The starting design is a 64-residue, two-helix minibinder lying against a DUF4252 domain-containing protein from Bacteroidales incertae sedis.

Target: MKRIVAIAALLMMALSAYAQSGKEIYNRYSGKKGVSSVYISPTMFGLMKELPDIHIESGDVNFGPIIKTFDGMYILSVEDSAIAADLEKEIGDMVSQGRFELLMEAVEESEKMRIYIVSKGDTVTDFLMLAHEPESASVISISGNMPMAELQKILSEAAE

Starting design: EEEKEKIQERIEKTVKRFERFAERMEKKEKKDDDDDDDDGAARIVLILIIVVLAVAKFVIPISS

Predicted structure:
């Protein structure tokens, strides 16, 4: 009886760790010297949807529907060579575990840019942009439940 | 206080970095549209980048 309860508790703790893996990178780097960081919570996105008339005229696209599919967002800006290398390595390790797909890579001079996505069926759950050069790195990551149909709809509206 | 201003400046620099990337992708897409233009994936990526950057630019003043 006691062993079964202990095993169940360990399994529950493991499942919780998986659910927070995206935010772990933000938490690990957000306090370091040379790192500027922003985290946008689900509550903040809720407040932003009250501005869903987002009359941002970028491509005649209403961002309200897609924004409410976001669960969180973080930005890391690193201006330190050692930490930039650590961040690139940690993101490389995370994506190599097979959950992320590389959508696009661009290399210009000493700068590498990579865009990654995680899909679960017809839903995008993570979007991550990484820019890295020897002395700096930048990451923008969004988590959520972004249906491919909504993304296609936005593309259709932008094309008109 | 002064640290908040540094954070905002660095985040804006990050946004500009990705804006330049999106601009280069847009030029490549325009260049390809006369040969084989059924690549909807590139357009989806551009839209995602624009949405992400718009959100980032909106929340930067709030985070400071």
């Amino acid at each position: 009886m006691k062993r079964i309860v202990a095993i169940a508790a360990l399994l529950m703790m493991a499942l919780s760790a998986y659910a927070q893996s995206g935010k772990e990178i933000y938490n690990r780097y957000s306090g370091k010297k040379g790192v500027s960081s922003v985290y946008i919570s689900p509550t903040m996105f809720g407040l932003m949807k009250e501005l869903p008339d987002i009359h941002i005229e970028s491509g005649d696209v209403n961002f309200g529907p897609i924004i409410k599919t976001f669960d969180g967002m973080y930005i890391l800006s690193v201006e330190d060579s050692a930490i930039a290398a650590d961040l690139e390595k940690e993101i490389g390790d995370m994506v190599s575990q097979g959950r992320f797909e590389l959508l696009m890579e661009a290399v210009e001079e000493s700068e590498k840019m990579r865009i990654y996505i995680v899909s679960k069926g017809d839903t995008v759950t993570d979007f991550l942009m990484l820019a890295h050069e020897p002395e700096s790195a930048s990451v923008i990551s969004i988590s959520g439940n972004m249906p491919m149909a909504e993304l296609q709809k936005i593309l259709s509206e932008a094309a008109e | 206080e002064e640290e908040k201003e540094k954070i905002q400046e660095r985040i804006e620099k990050t946004v500009k970095r990705f804006e330049r990337f999106a601009e280069r992708m847009e030029k490549k897409e325009k260049k390809d549209d006369d040969d084989d233009d059924d690549d909807g994936a590139a357009r989806i990526v551009l839209i995602l980048i624009i949405v992400v950057l718009a959100v980032a630019k909106f929340v930067i003043p709030i985070s400071s």

Helix 1 crosses the target's sheet, with binder Phe18 against target Met129, Ala131 and Ile140, Phe21 nearby, and arginines reaching target glutamates. Helix 2 lays a run of hydrophobic side chains between the sheet and the target's helices. All structures and binding effects here are computed and would need confirming by experiment.

## Mutant 1

With A54I, F58L and I62V, the binder scores level with the start, which remains the working design. Binder Ile54 gains contact with target Ile56 and Phe63, while Leu58 gives up target Met48 and Leu51. Gain and loss may cancel.

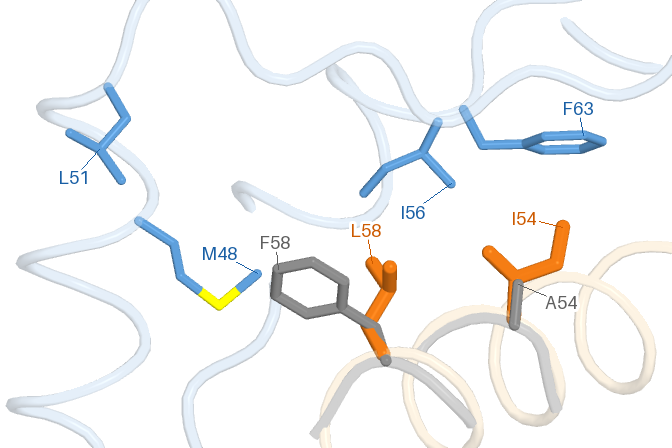
F58L and A54I near target Met48, Leu51, Ile56 and Phe63, with old side chains gray, new ones orange and target residues blue. Dashes in these pictures mark polar contacts in a single prediction; the text goes by what most predictions agree on, which may be fewer bonds.

## Mutant 2

I11V, V45T and F58L leave predicted binding about unchanged and are set aside. Binder Val11 only grazes target Val38 and Ile75, and Leu58 keeps just target Met48. Threonine, close to valine in shape, preserves position 45's contacts with target Leu103 and Ile115 and adds Met104.

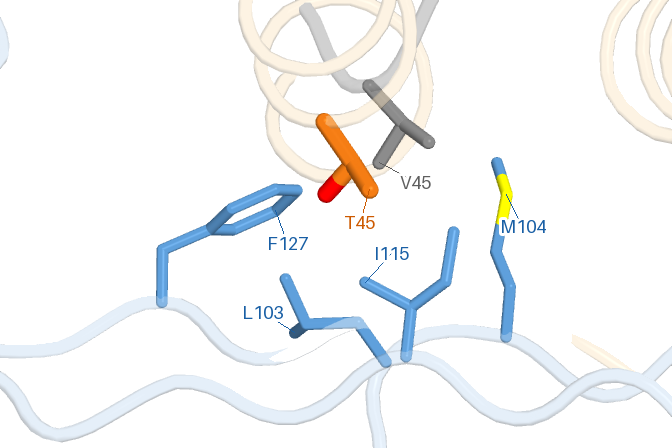
V45T beside target Leu103, Met104, Ile115 and Phe127.

## Mutant 3

R17K, F21W, I50T and V51I are together predicted to boost binding, giving a new working design. The pose shifts, and the larger ring of binder Trp21 spreads over target Ala106 to Glu108 and Glu111 to Met113. Binder Ile51 trades target Ile66 for Ile67, and Thr50 stays against target Phe63. The added surface may outweigh the salt bridges lost at binder position 17, though no edit is isolated.

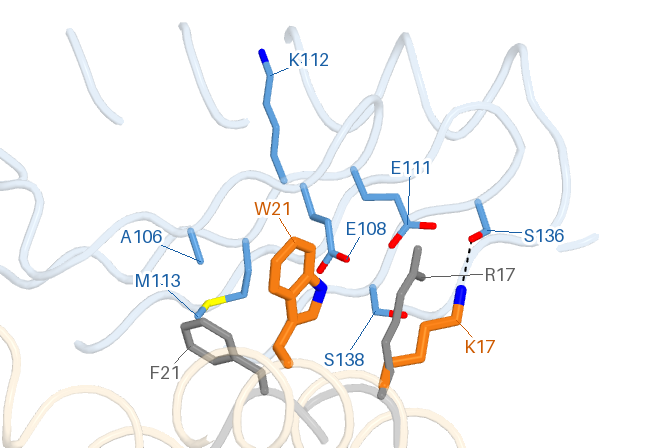
F21W and R17K among target Ala106, Glu111, Met113 and Ser136.

## Mutant 4

V15A, F58L and P61E make a better predicted binder, and all are kept. Binder Leu58 exchanges target Leu51 for Ile67 while holding Met48, Ile54 and Ile56. Neither Ala15 nor Glu61 engages the target. Since F58L also appears in two neutral mutants, the gain could come from within the binder, perhaps because removing proline restores a backbone hydrogen bond in helix 2.

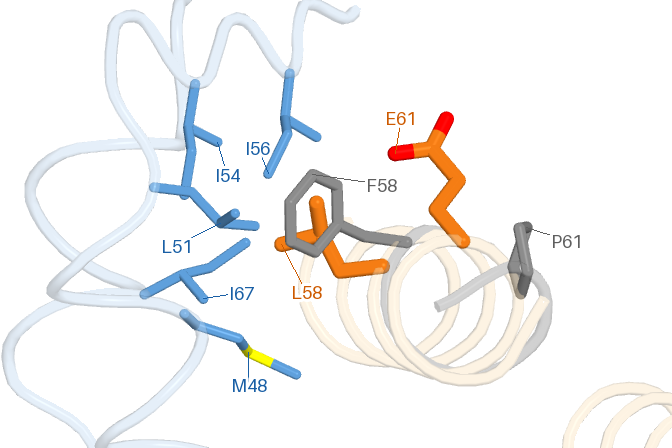
F58L and P61E, with target Met48, Leu51, Ile56 and Ile67.

## Mutant 5

I7R, I11L, F18L and V59R score far below the working design and are dropped. No reliable placement emerges, so only the old contacts offer clues. Arginines replace binder side chains that met hydrophobic target Val38, Ile40 and Met44, and the Phe18 ring is gone. Either kind of change could be costly.

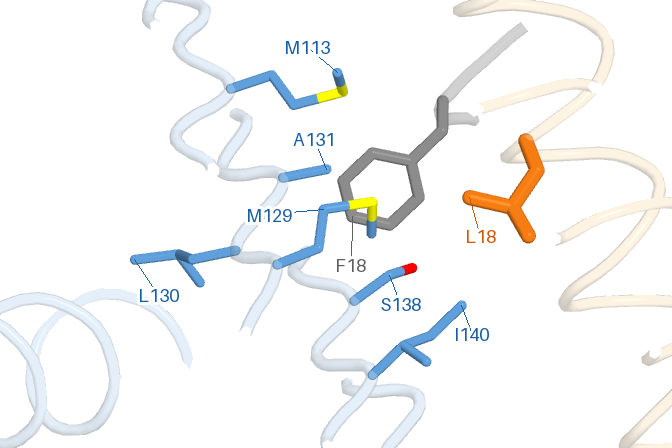
F18L at target Met113, Met129, Ala131 and Ile140.

## Mutant 6

F18Y, R24K and I49K are predicted to diminish binding and are not kept. Binder Tyr18 gains a hydrogen bond to target Ser138 but loses Met113 and Leu130. Binder Lys24 still forms salt bridges, whereas Lys49 abandons target Met129. This hydrophobic patch may accommodate polar groups poorly.

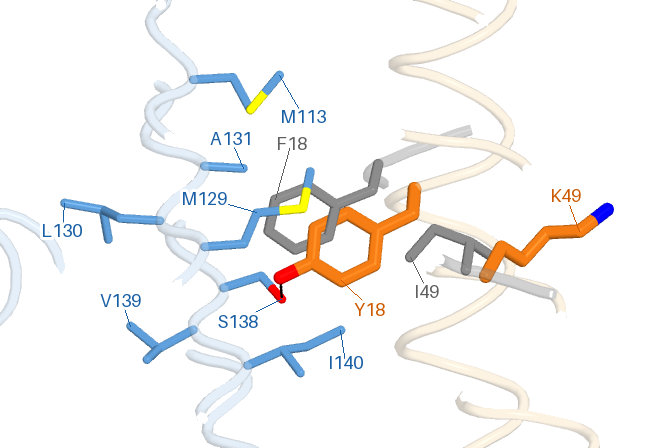
F18Y and I49K near target Met113, Met129, Ser138 and Ile140.

## Mutant 7

Combining F18Q, L48F and I62V yields a far poorer predicted binder, which is discarded. Binder Gln18 hydrogen-bonds to target Ser138 and the Met129 backbone but no longer covers Leu130 or Ala131. Binder Phe48 loses target Ile115 and Met129, while Val62 keeps its predecessor's partners. The new hydrogen bonds apparently cannot repay the lost packing.

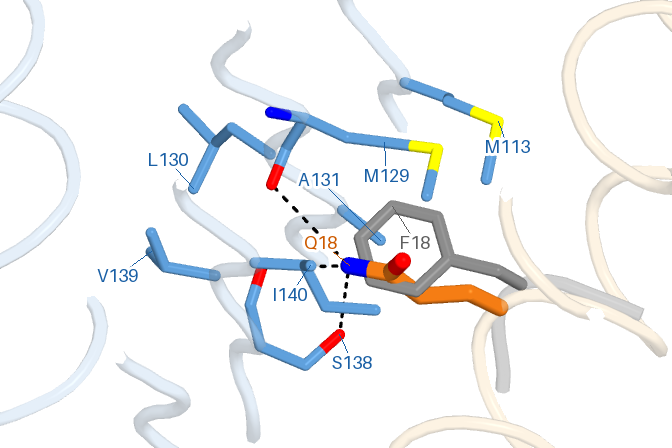
F18Q facing target Met129, Ala131, Ser138 and Ile140.

## Mutant 8

V45Y, L48V and I51Y are expected to diminish binding sharply, so the working design stands. The complex cannot be modelled with confidence. Binder Leu48 had reached target Ile115, Phe127 and Met129, and Ile51 had met target Phe63 and Phe70. Shortening the first while adding bulky tyrosines nearby plausibly spoils the fit of helix 2.

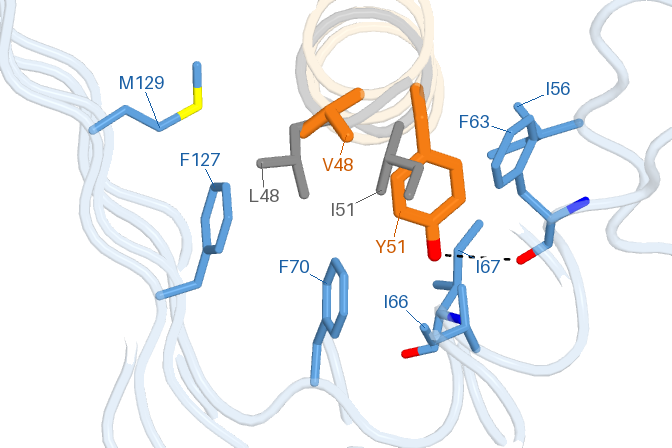
I51Y and L48V among target Phe63, Phe70, Phe127 and Met129.

## Mutant 9

The mutant carrying I7A, D37G and A41I scores below the working design and is left behind. Binder Ala7 nearly loses target Val38, and Ile41 meets target Met104 just as alanine did. These small contact changes explain little, although glycine at 37 could loosen the helix.

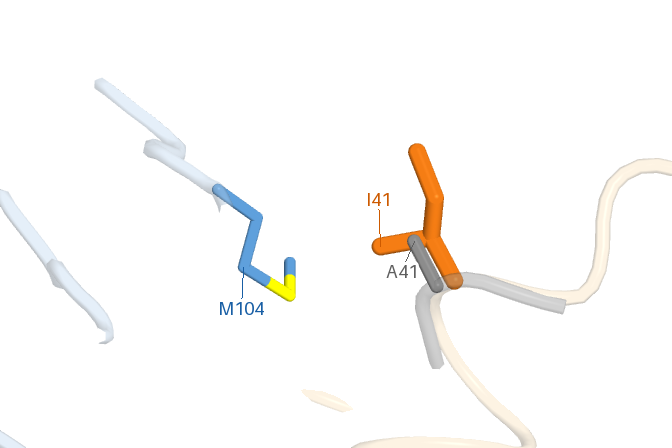
A41I next to target Met104.

## Mutant 10

F18L, V52Y and S63A score far below the working design and go no further. Of the broad patch beneath binder Phe18, leucine retains only target Ile140. Binder Tyr52 leaves Ile140 for target Val38 and Ile75, which binder Val11's position, still an isoleucine here, no longer reaches. The tyrosine may be crowding out helix 1.

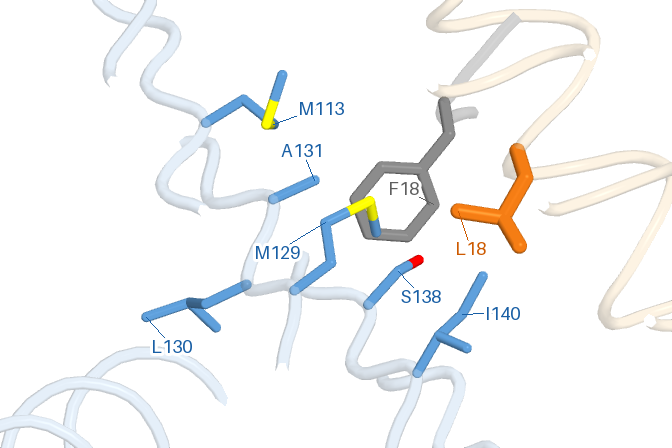
F18L over target Met129, Ala131 and Ile140.

## Mutant 11

I11T, K17R, W21F and I47V make no appreciable difference to predicted binding and are not adopted. Binder Phe21 covers less of the strand around target Ala106, and Thr11 and Val47 also shed contacts. Binder Arg17 gains a salt bridge to target Glu79 and a hydrogen bond to Ser138, possibly compensating. Tryptophan at 21 thus looks replaceable in this setting.

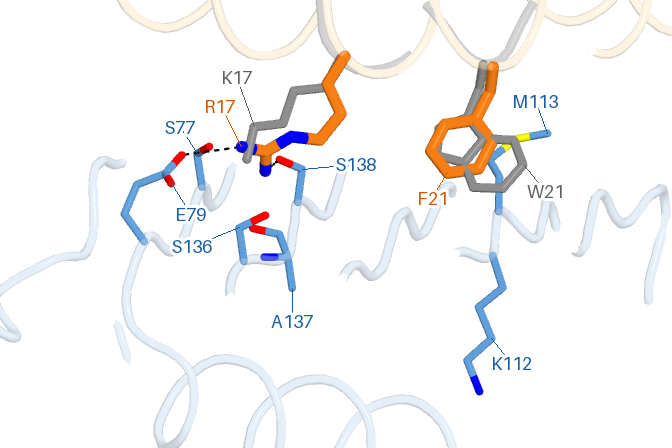
W21F and K17R near target Glu79, Lys112, Met113 and Ser138.

## Mutant 12

T14A, M25L and A54I score above the working design and are carried forward. Binder Ile54 reaches target Phe63 and Ile67, where alanine met only Ile56. Binder Ala14 keeps target Ile140 but loses Ile75, and Leu25 makes only glancing contact. Fuller hydrophobic packing at 54 and alanine's helix preference may both help, though A54I brought no net gain in mutant 1.

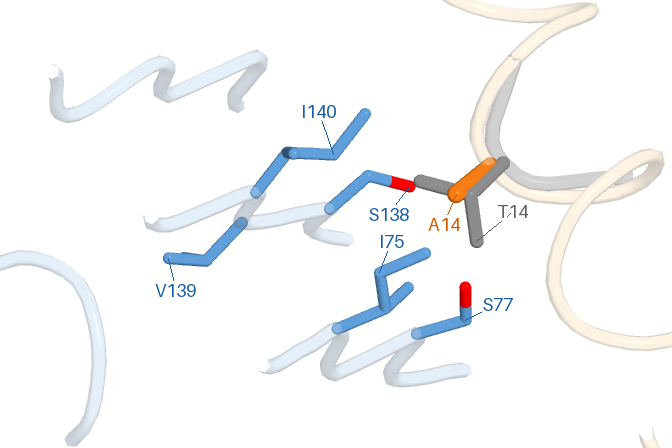
T14A beside target Ile75, Ser138 and Ile140.

## Mutant 13

I11V, G40L and A41K are predicted to boost binding and join the working design. Binder Lys41 rests its aliphatic stem on target Met104 and hydrogen-bonds to the Glu105 backbone. Binder Val11 retains target Val38 and Ile75. Leu40 has no persistent partner here, but replacing glycine may stiffen helix 2.

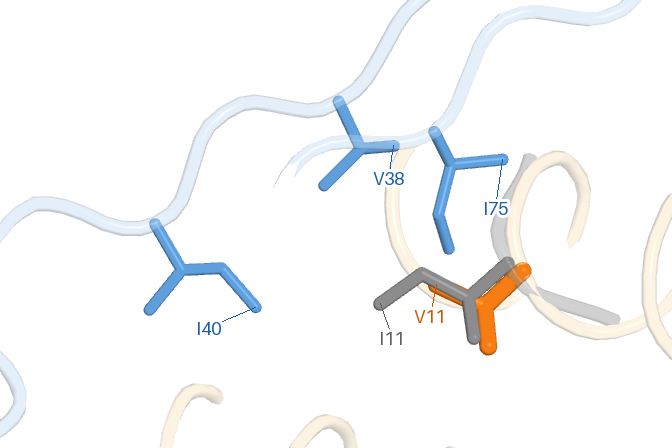
I11V against target Val38, Ile40 and Ile75.

## Mutant 14

F18L, R24V and L48Y give a much poorer predicted binder and are rejected. Binder Leu18 holds only target Met129 and Ile140, and Val24 cannot form salt bridges to target Glu108 and Glu111. Binder Tyr48 loses target Ile115 but finds Ile142 and the Ile140 backbone, seemingly too little to offset the losses.

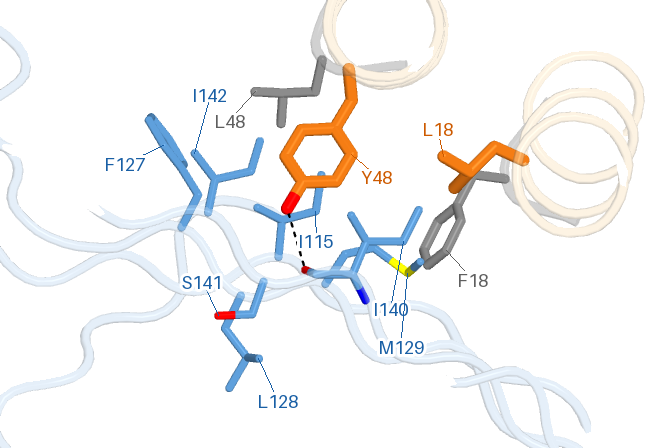
L48Y and F18L around target Ile115, Phe127, Met129 and Ile140.

## Mutant 15

With E29A, D37E and V52T, the mutant is a better predicted binder and becomes the working design. Binder Thr52 keeps target Ile140 but loses Met73, positions 29 and 37 stay clear of the target, and binder Ile47 picks up target Ile154. The contacts hardly explain the gain; glutamate's greater helix preference over aspartate might contribute.

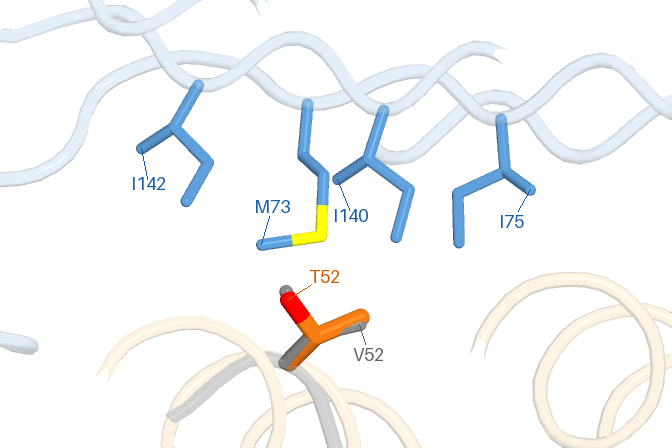
V52T near target Met73, Ile75, Ile140 and Ile142.

## Mutant 16

R10F, F18M and V55Q are predicted to diminish binding greatly and are discarded. The binder's position becomes uncertain. The edits remove binder Arg10's hydrogen bond to the target Ser37 backbone and the Phe18 ring, and put a polar amide where Val55 met target Phe45, Ile67, Phe70 and Met73. Any of these could contribute.

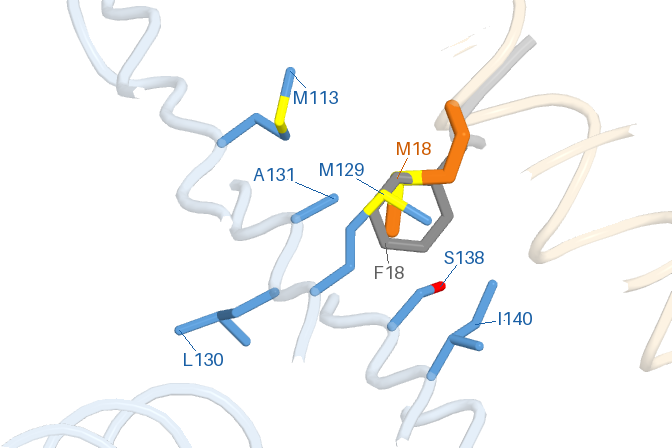
F18M by target Met113, Met129, Ala131 and Ile140.

## Mutant 17

F18I, L25D and L40A score far below the working design, which is retained. No dependable complex is obtained. Branched isoleucine is unlikely to reproduce the flat face of binder Phe18, Asp25 brings charge near target Met104 and Met113, and Ala40 shortens a side chain that had come to touch target Leu155.

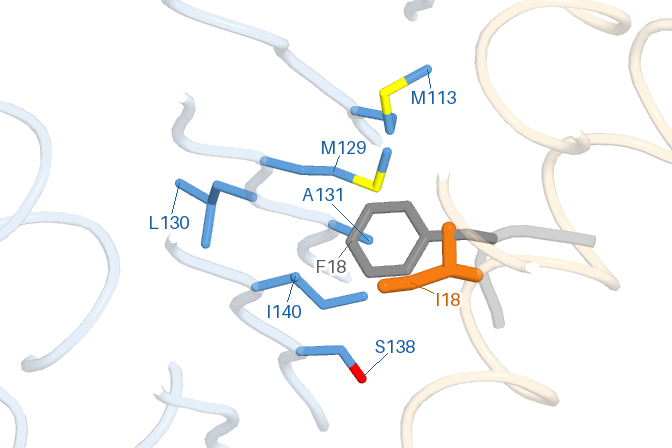
F18I at target Met129, Leu130, Ala131 and Ile140.

## Mutant 18

R24K, K41F and V45F make a far poorer predicted binder and are not taken up. Binder Lys24 preserves the salt bridges, but Phe41 forfeits the hydrogen bond to target Glu105. Binder Phe45 reaches target Ile115 while Leu48 loses both that residue and target Phe127, suggesting that the added bulk pushes helix 2 out of its seat.

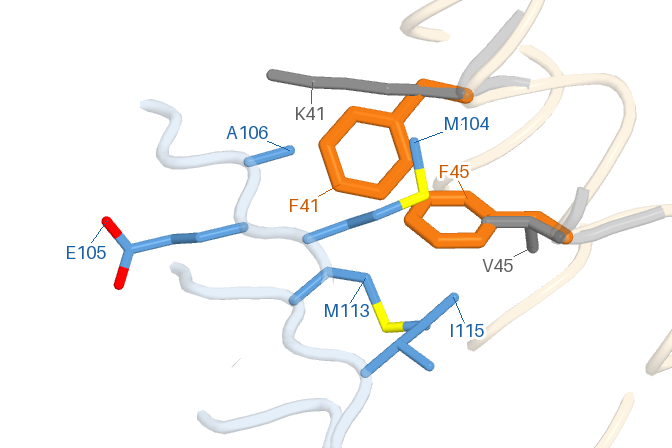
K41F and V45F beside target Met104, Glu105, Met113 and Ile115.

## What the target wants

The best design is mutant 15, which accumulates the edits of mutants 3, 4, 12 and 13. It is a far better predicted binder than the start, with a confidently modelled interface.

Final design: EEEKEKIQERVEKAAKKFERWAERLEKKAKKDDDDDEDDLKARIVLILITITLIVAKLVIEISS

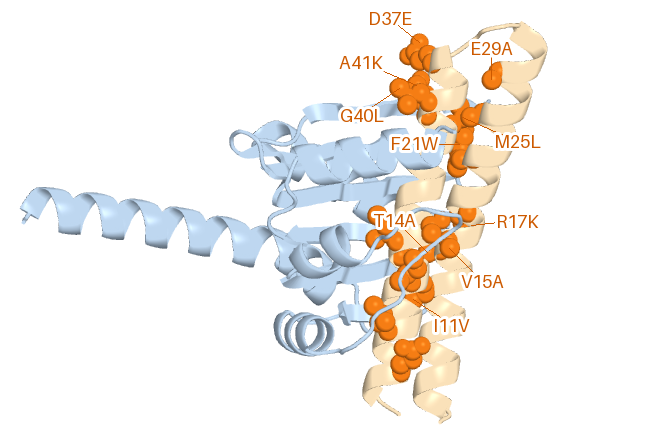
The final complex, target pale blue and binder pale orange, with side chains that differ from the start as orange spheres.

On helix 1, the predictions favor phenylalanine at 18, over the target patch around Met129, Ala131 and Ile140. Every mutant replacing it fares worse, although each carries other edits too. They also favor an aromatic ring at 21 against target Met113, with positive side chains at 17 and 24 facing target Glu133, Glu108 and Glu111.

On helix 2, they favor leucine at 48 against target Ile115, Phe127 and Met129, and aliphatic side chains at 51, 54, 55 and 58 among target Met48, Phe63, Ile67 and Phe70. Compact valine or threonine suits 45 and 52, and lysine at 41 reaches the target Glu105 backbone.

The changes to avoid, as far as combined edits can tell, are aromatic bulk at 45, 48, 51 or 52, and charged or long polar side chains at 49, 55 or 59, where the target offers hydrophobic surface.